Fitting a minibinder to a polar helical surface

The chemical problem is to grip a surface that offers little hydrocarbon. On 5-formyltetrahydrofolate cyclo-ligase from Methylacidiphilum, the site mixes charged and polar side chains with a few nonpolar ones, mostly on helices. A binder has to cover the nonpolar spots without stranding the polar groups around them. All structures and outcomes here are predictions, and nothing has been measured.

Target sequence: MAVGSSYSLKQVQRRLLKSKVLGLLRQKDRLDASIAITHRLCSHPVWQDAQVVALYSALPSEPDTSDIFRLAKASKKTVLFPRVDKDHLSFFIVDKKEDLEENFLNVLEPRLGCVEASIQDIDLILIPGVGFDRQGHRLGRGLGFYDRCLSLLSPRACRIGLFFSFQEFPKIYTEPHDQRLDLVITEKELIRTSSSC

Starting minibinder, 91 residues: MKLPEEIKEEFENLADEFLNGDFEVTEEGNIIIDGKEYSKQSLFNAVVARLYELLMELGASEEAIDEFIEFMHEKRDELLKRYEEAVREKR

Predicted structure:
Amino acid sequence: MAVGSSYSLKQVQRRLLKSKVLGLLRQKDRLDASIAITHRLCSHPVWQDAQVVALYSALPSEPDTSDIFRLAKASKKTVLFPRVDKDHLSFFIVDKKEDLEENFLNVLEPRLGCVEASIQDIDLILIPGVGFDRQGHRLGRGLGFYDRCLSLLSPRACRIGLFFSFQEFPKIYTEPHDQRLDLVITEKELIRTSSSC
Amino acid sequence: MKLPEEIKEEFENLADEFLNGDFEVTEEGNIIIDGKEYSKQSLFNAVVARLYELLMELGASEEAIDEFIEFMHEKRDELLKRYEEAVREKR
């Protein structure tokens, strides 16, 4: 056993979740779950009060954020999306879906003409991943972009993980630099994981 | 498909429900309805969310969603003004 190596344990957890996703996630089920997640988020005071919101461009295995974007635009919120900049995420104002373009991985990101915003201005950030636990730990895809991003946020920012309910683990193995979520929202519930939201 | 008339009707119903009912007013000028506190911006955002849900139940096209966004932009200042008047009357 690779005792003391959370990387190895995280890789086992990632493989288990990939198997579940392949076996359980039909397009209709994903869309239905995403609608429920959207409703739970947008009915919550933290969303209603937020002015600057950071979304993500969803992979097929992640909760969709298209309706959340439309709601944010209808509410005249400032919407940010991430772009990978070498080893970290930078955030850019997106006013319409045409401001997003596919990168080399077929993931939508802000085009080069979009205005960069300060990460310190973010009131609320939606965070994807492959798994979570009820203490607000998340399992990312292994590149560390969001963990680095989270450490730079204003203390007032609400860190919200969007997950499908089957992505829950009893315990996510963590490293010292891993950052906790404040809320986790699934199609079945909203889980408060810290007192700051 | 055009913005369904149901959305316009429900906007007025929600505005009346929130602002013509019983609510408390905080020192900051926020309202409390059934234990939930709203600023004028968060009340508007709550209205947006409920109307969007109705729009989706009606099977809206992308064109109708674009029209919904513009409708909410046009109605924002109106609702905020009605909120301010309602708070003033309760103080």

The binder meets the target with its second and third helices. Each variant is built on, and compared with, the working design, meaning the best so far. All mutations are in the binder.

The first variant is p.Phe44Val + p.Glu62Gln. Phe44 rests on target Ser75, and Glu62 forms a salt bridge with target Arg70. The pair scores far below the working design and has no reliable pose. Valine has less reach and glutamine has no charge, so either loss could be responsible.

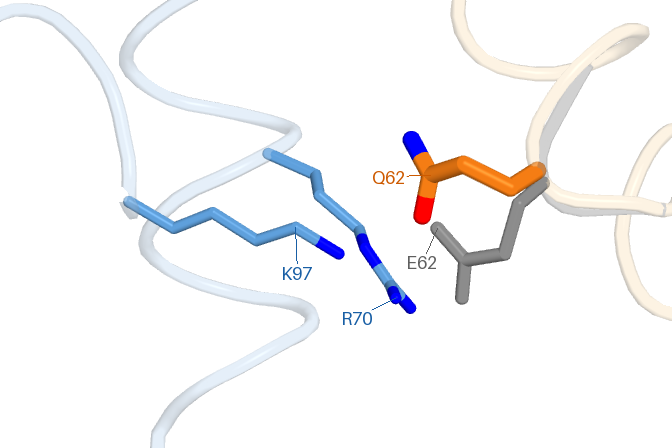
p.Glu62Gln overlaid on the earlier pose, with the old side chain gray, the new one orange and target Arg70 and Lys97 blue. These views use one predicted model apiece and draw its polar contacts as dashes; some don't hold up in repeat predictions, and the text doesn't count them.

In p.Ala49Leu + p.Met72Asp, the original residues touch target Cys42 and Ala74, respectively. The calculation strongly disfavors the variant and cannot place it with confidence. Leucine may crowd a close contact, while aspartate would press a charge against a methyl group.

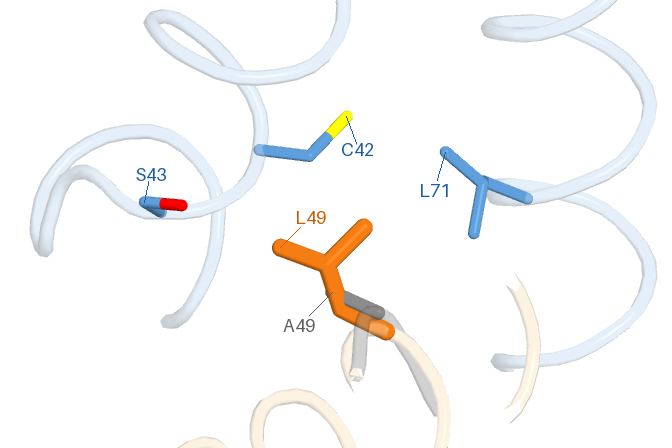
p.Ala49Leu overlaid on the earlier pose, with target Cys42, Ser43 and Leu71.

Next, p.Ser39Tyr + p.Phe44Trp changes a loop serine that grazes target Asp49 and the ring that lies on target Ser75. The result is far inferior by the score. Its pose is uncertain, so crowding by the two larger side chains is only a guess.

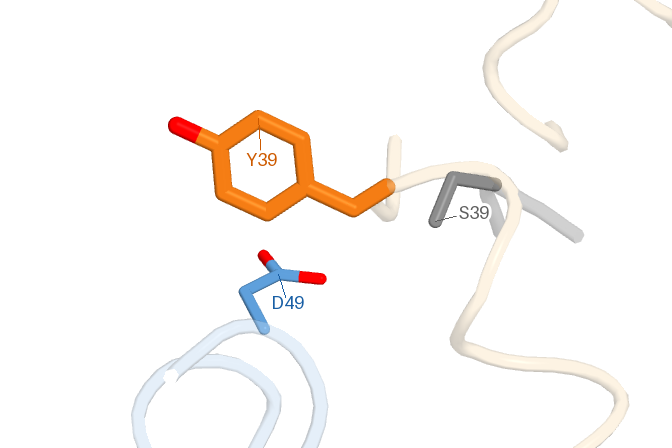
p.Ser39Tyr overlaid on the earlier pose, near target Asp49.

Val48 sits against target Ala74, and Glu53 packs on and hydrogen-bonds to target His39. Replacing them through p.Val48Tyr + p.Glu53Asp is predicted to weaken binding greatly. No dependable complex emerges. Tyrosine may not fit the valine's space, and the shorter acid may fall short of the histidine.

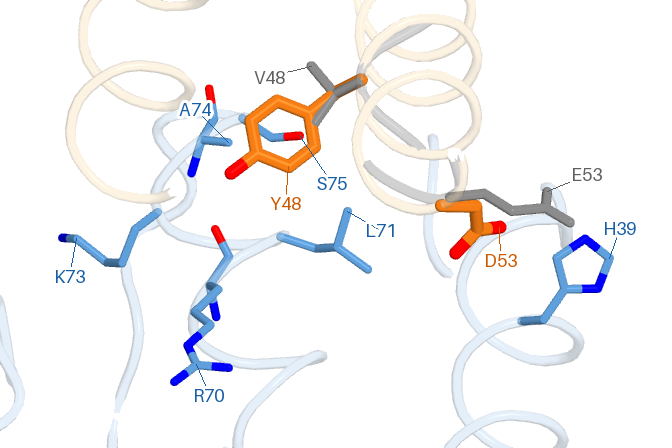
p.Val48Tyr + p.Glu53Asp overlaid on the earlier pose, with target residues including His39, Leu71 and Ala74.

The same contacts with target Ala74 and His39 are at stake in p.Val48Met + p.Glu53Gln. This variant scores far lower than the working design, again without a trustworthy pose. Methionine stays nonpolar and glutamine can still hydrogen-bond, so shape at 48 or charge at 53 could matter.

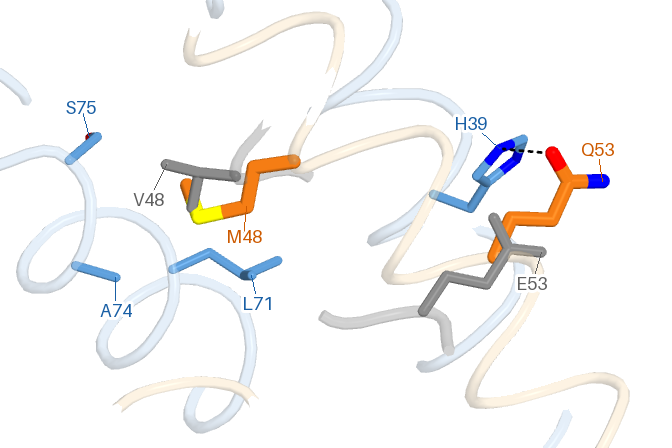
p.Val48Met + p.Glu53Gln beside target His39, Leu71, Ala74 and Ser75.

The mutations p.Asn45Asp + p.Ile69Arg affect both helices. Asn45 packs on target Gln48 and hydrogen-bonds to its backbone and to target Ser75, while Ile69 lies on target Lys73 and Ala74. The variant is heavily disfavored by the calculation, and its placement is unresolved. Aspartate cannot donate the amide's hydrogen bonds, and arginine may be repelled by the nearby lysine.

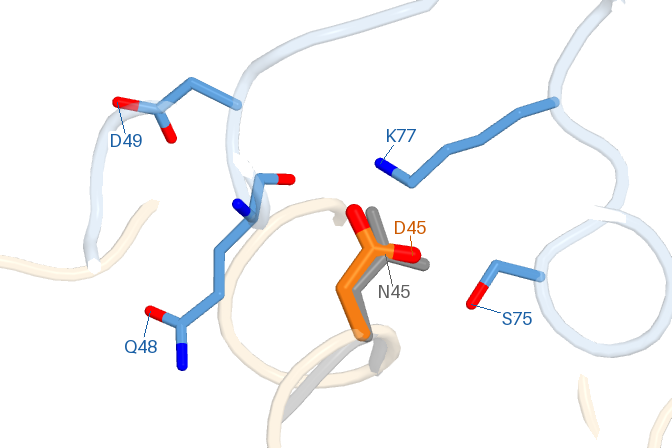
p.Asn45Asp overlaid on the earlier pose, with target Gln48, Asp49, Ser75 and Lys77.

With p.Asn45Ser + p.Ile69Ala, the residue bonded to target Gln48 and Ser75 and the one covering target Lys73 and Ala74 both shrink. Predicted binding weakens sharply, and the model settles on no firm arrangement. Lost packing is a plausible cause, though the two mutations cannot be judged separately.

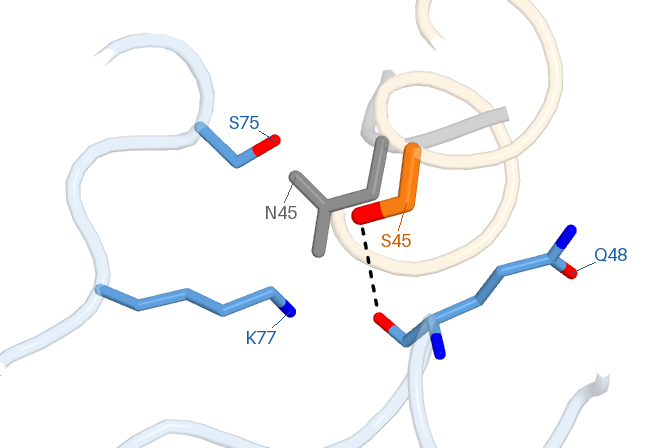
p.Asn45Ser among target Gln48, Ser75 and Lys77.

Two aromatic residues change in p.Tyr38His + p.Phe44Glu: Tyr38, on a strand, brushes target Gln48, and Phe44 covers target Ser75. The variant is inferior by the score. His38 keeps no consistent contact, and Glu44 only skims target Ala74 and Ser75. New hydrogen bonds, from binder Ser42 to target Gln48 and binder Asn45 to target Lys77, apparently do not make up for the lost ring packing.

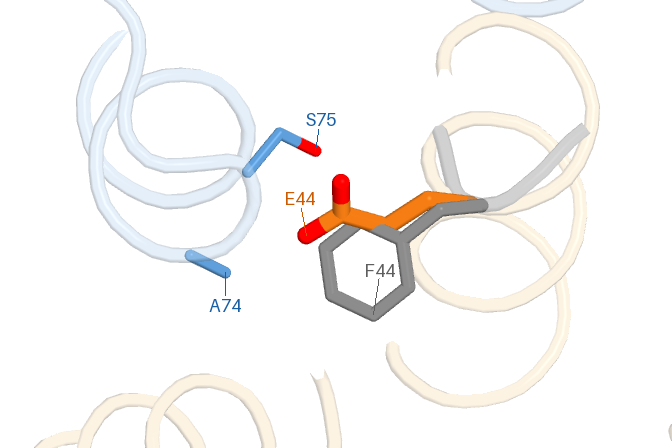
p.Phe44Glu next to target Ala74 and Ser75.

In p.Ala60Lys + p.His73Phe, Ala60 is a loop residue with no regular target partner. His73 hydrogen-bonds to the backbone of target Lys73 and leans on target Ala74 and Lys76. The variant scores far below the working design and lacks a credible pose. Phenylalanine cannot make that hydrogen bond, which is the likelier explanation, although the new lysine may contribute.

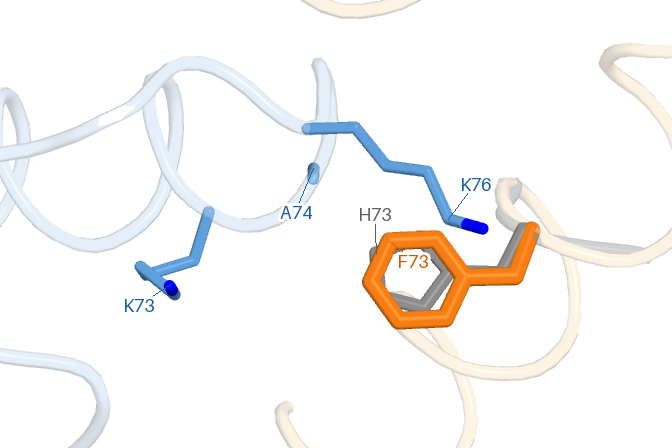
p.His73Phe overlaid on the earlier pose, with target Lys73, Ala74 and Lys76.

The variant p.Ala46His + p.Tyr52Lys replaces an alanine at the fringe of target Gln48 and a tyrosine that spans target Asp67, Arg70 and Leu71, hydrogen-bonding to the aspartate. A large loss of binding is predicted, with no convincing docking. Lysine could pair with the aspartate, but it lacks the ring's broad face and would bring positive charge near the arginine.

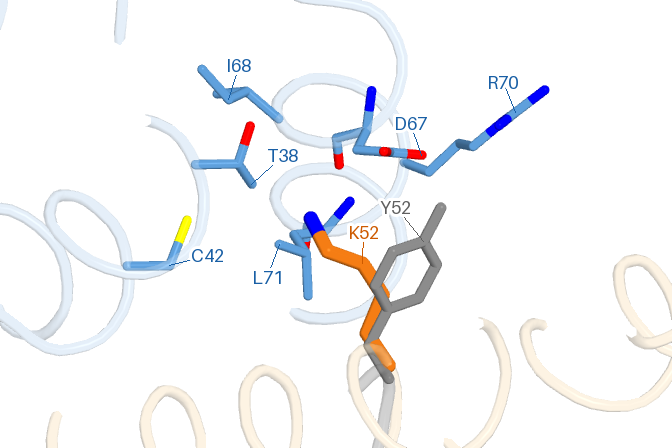
p.Tyr52Lys overlaid on the earlier pose, with target residues including Asp67, Arg70 and Leu71.

For p.Gln41His + p.Val48Gln, the starting points are a glutamine with no lasting target contact and the valine on target Ala74. The calculation disfavors the pair by a wide margin and leaves the pose in doubt. A longer, polar side chain at 48 probably suits the target's methyl group poorly.

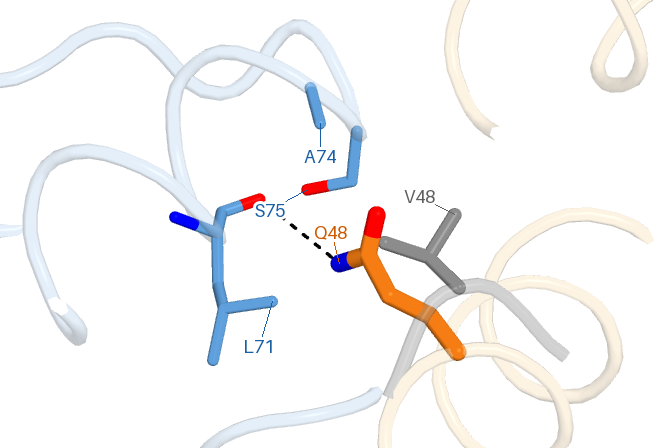
p.Val48Gln near target Leu71, Ala74 and Ser75.

The combination p.Gln41His + p.Asn45Ser changes that same unengaged glutamine and the asparagine bonded to target Gln48 and Ser75. It scores far above the working design and takes its place. His41 lightly touches target Gln48 and Gln51, while Ser45 still packs on target Gln48 and now hydrogen-bonds to target Lys77. The smaller residue may let the helix seat more closely. Neither mutation earns the credit alone, but their success together casts suspicion on their earlier partners, p.Ile69Ala and p.Val48Gln.

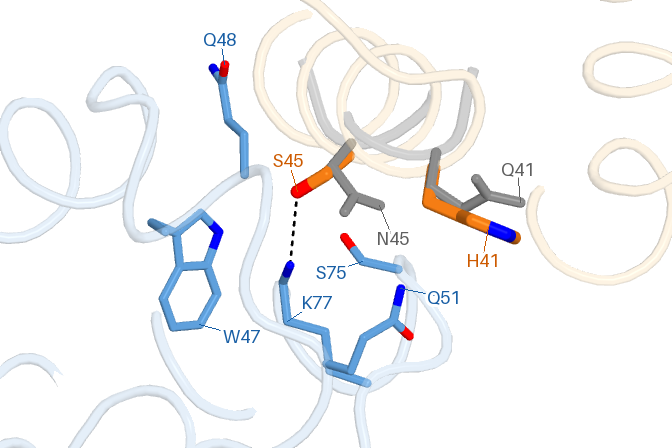
p.Asn45Ser + p.Gln41His with target residues including Gln48, Gln51 and Lys77.

In the new working design, Ser42 packs on target Gln48 and Asp49 and hydrogen-bonds to the latter, and Val48 touches target Ala74 and Ser75. The variant p.Ser42Tyr + p.Val48Asn is far inferior by the score. Tyr42 hardly reaches target Gln48, and Asn48 trades its packing for a hydrogen bond to the backbone of target Leu71. Binder Ser39 and Tyr52 gain hydrogen bonds to target Asp49 and Arg70, but binder Ser45 loses target Lys77 and binder Arg76 leaves target Lys76. The added polar contacts seem a poor substitute for a close fit.

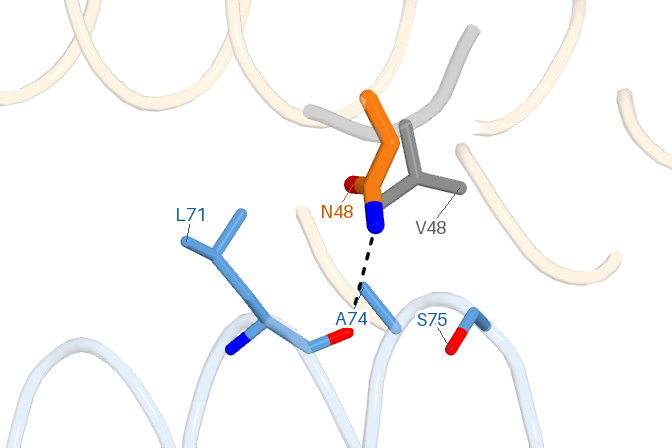
p.Val48Asn alongside target Leu71, Ala74 and Ser75.

Next comes p.Glu53Ile + p.Ile65Val. At this stage Glu53 lies on target His39 without a hydrogen bond, and Ile65 lies on target Arg70. The pair is favored by the calculation and is carried forward. Ile53 covers both target His39 and Cys42, and Val65 keeps the arginine contact. Binder Ala46 and Ala49 settle onto target Gln48 and Cys42, although binder Ser42 loses its hydrogen bond and binder Ile69 comes off target Lys73. Hydrocarbon probably suits the histidine and cysteine better than an unpaired acid, but the valine may share the credit.

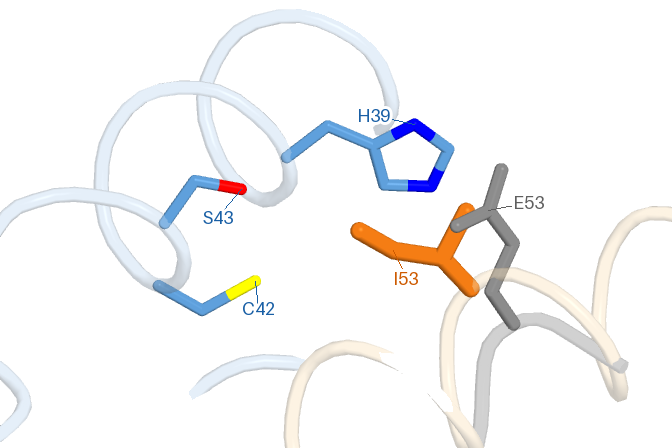
p.Glu53Ile with target His39, Cys42 and Ser43.

The variant p.Phe44Ser + p.Ala49Glu puts polar groups where the binder packs on target Ser75 and Cys42. It is predicted to weaken binding substantially. Ser44 has no stable partner, while Glu49 stays on the cysteine and hydrogen-bonds to target His39. The third helix gains contacts, including a salt bridge from binder Asp77 to target Lys76, but binder Ser42, Ser45 and Ala46 lose theirs with target Asp49, Lys77 and Gln48, respectively. This suggests that the start of the second helix shifts away.

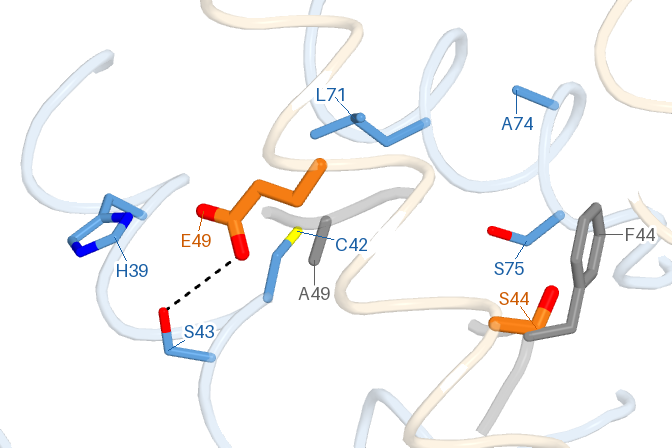
p.Ala49Glu + p.Phe44Ser with target residues including His39, Cys42 and Ser75.

Ser45 touches target Gln48 and Lys77, and Ala49 touches target Cys42. Enlarging both with p.Ser45Tyr + p.Ala49Phe gives a variant that scores far below the working design. Tyr45 packs on target Gln48 and Ser75 and hydrogen-bonds to target Gln51, and Phe49 reaches target His39, Cys42 and Leu71. Binder Glu62 also gains a salt bridge to target Lys97. Yet binder Ser42 and Ala46 lose their packing on target Asp49 and Gln48, so the rings may be propping the helix off the surface.

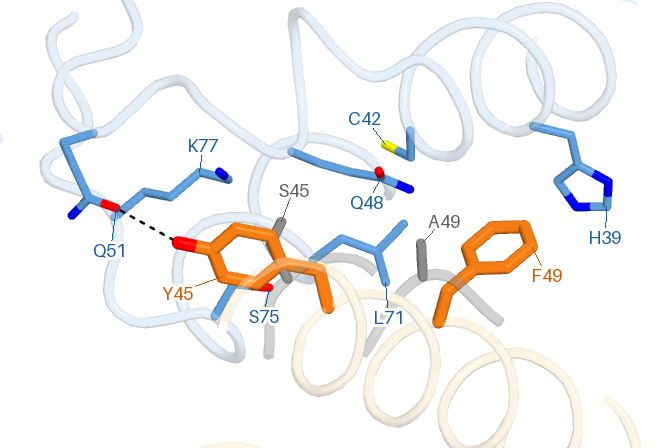
p.Ser45Tyr + p.Ala49Phe with target residues including Cys42, Gln48, Gln51 and Leu71.

In p.Tyr52Phe + p.Ile69Leu, the tyrosine bonded to target Asp67 and packed on target Arg70 and Leu71 loses its hydroxyl, and the isoleucine on target Ala74 changes its branching. The calculation strongly disfavors this variant. Phe52 still touches the aspartate and leucine but has neither the hydrogen bond nor the arginine contact. Leu69 stays on target Ala74, which binder Met72 no longer reaches. Both the hydroxyl and the isoleucine's shape may matter.

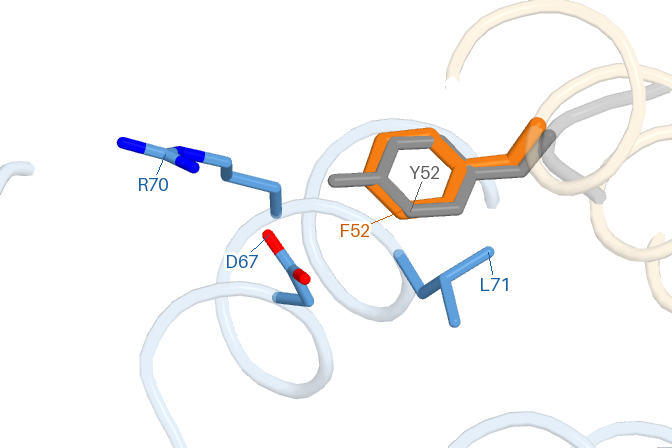
p.Tyr52Phe beside target Asp67, Arg70 and Leu71.

The best design overall carries p.Gln41His + p.Asn45Ser + p.Glu53Ile + p.Ile65Val. It scores far above the start and has a confidently predicted interface.

Final sequence: MKLPEEIKEEFENLADEFLNGDFEVTEEGNIIIDGKEYSKHSLFSAVVARLYILLMELGASEEAVDEFIEFMHEKRDELLKRYEEAVREKR

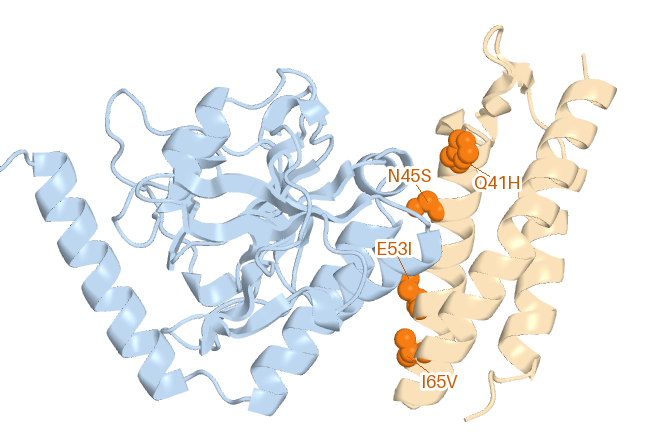
The final complex, with the target pale blue, the binder pale orange and the side chains that differ from the start as orange spheres.

For this target, the predictions favor close nonpolar packing with a few well-placed polar links. Because mutations come in pairs, the preference at any single position is an inference. Binder Val48, Phe68, Ile69, Met72 and His73 gather around target Ala74, and binder Phe44 covers the neighboring Ser75. Every variant that alters 44, 48 or 69 scores lower, even when the replacement is nonpolar, so shape appears to count along with polarity.

Along the second helix, the calculation favors small residues at binder 42, 45, 46 and 49, facing target Gln48, Asp49 and Cys42, with histidine at 41 accompanying serine at 45. It also favors isoleucine at 53, over target His39 and Cys42, together with valine at 65 on target Arg70. The polar links to keep run from binder Ser45 to target Lys77, Tyr52 to target Asp67, Glu62 to target Arg70, and His73 to the backbone of target Lys73. The predictions argue against bulk at the small positions, against polar replacements for the nonpolar residues around target Ala74, and against gaining a hydrogen bond or salt bridge at the expense of packing.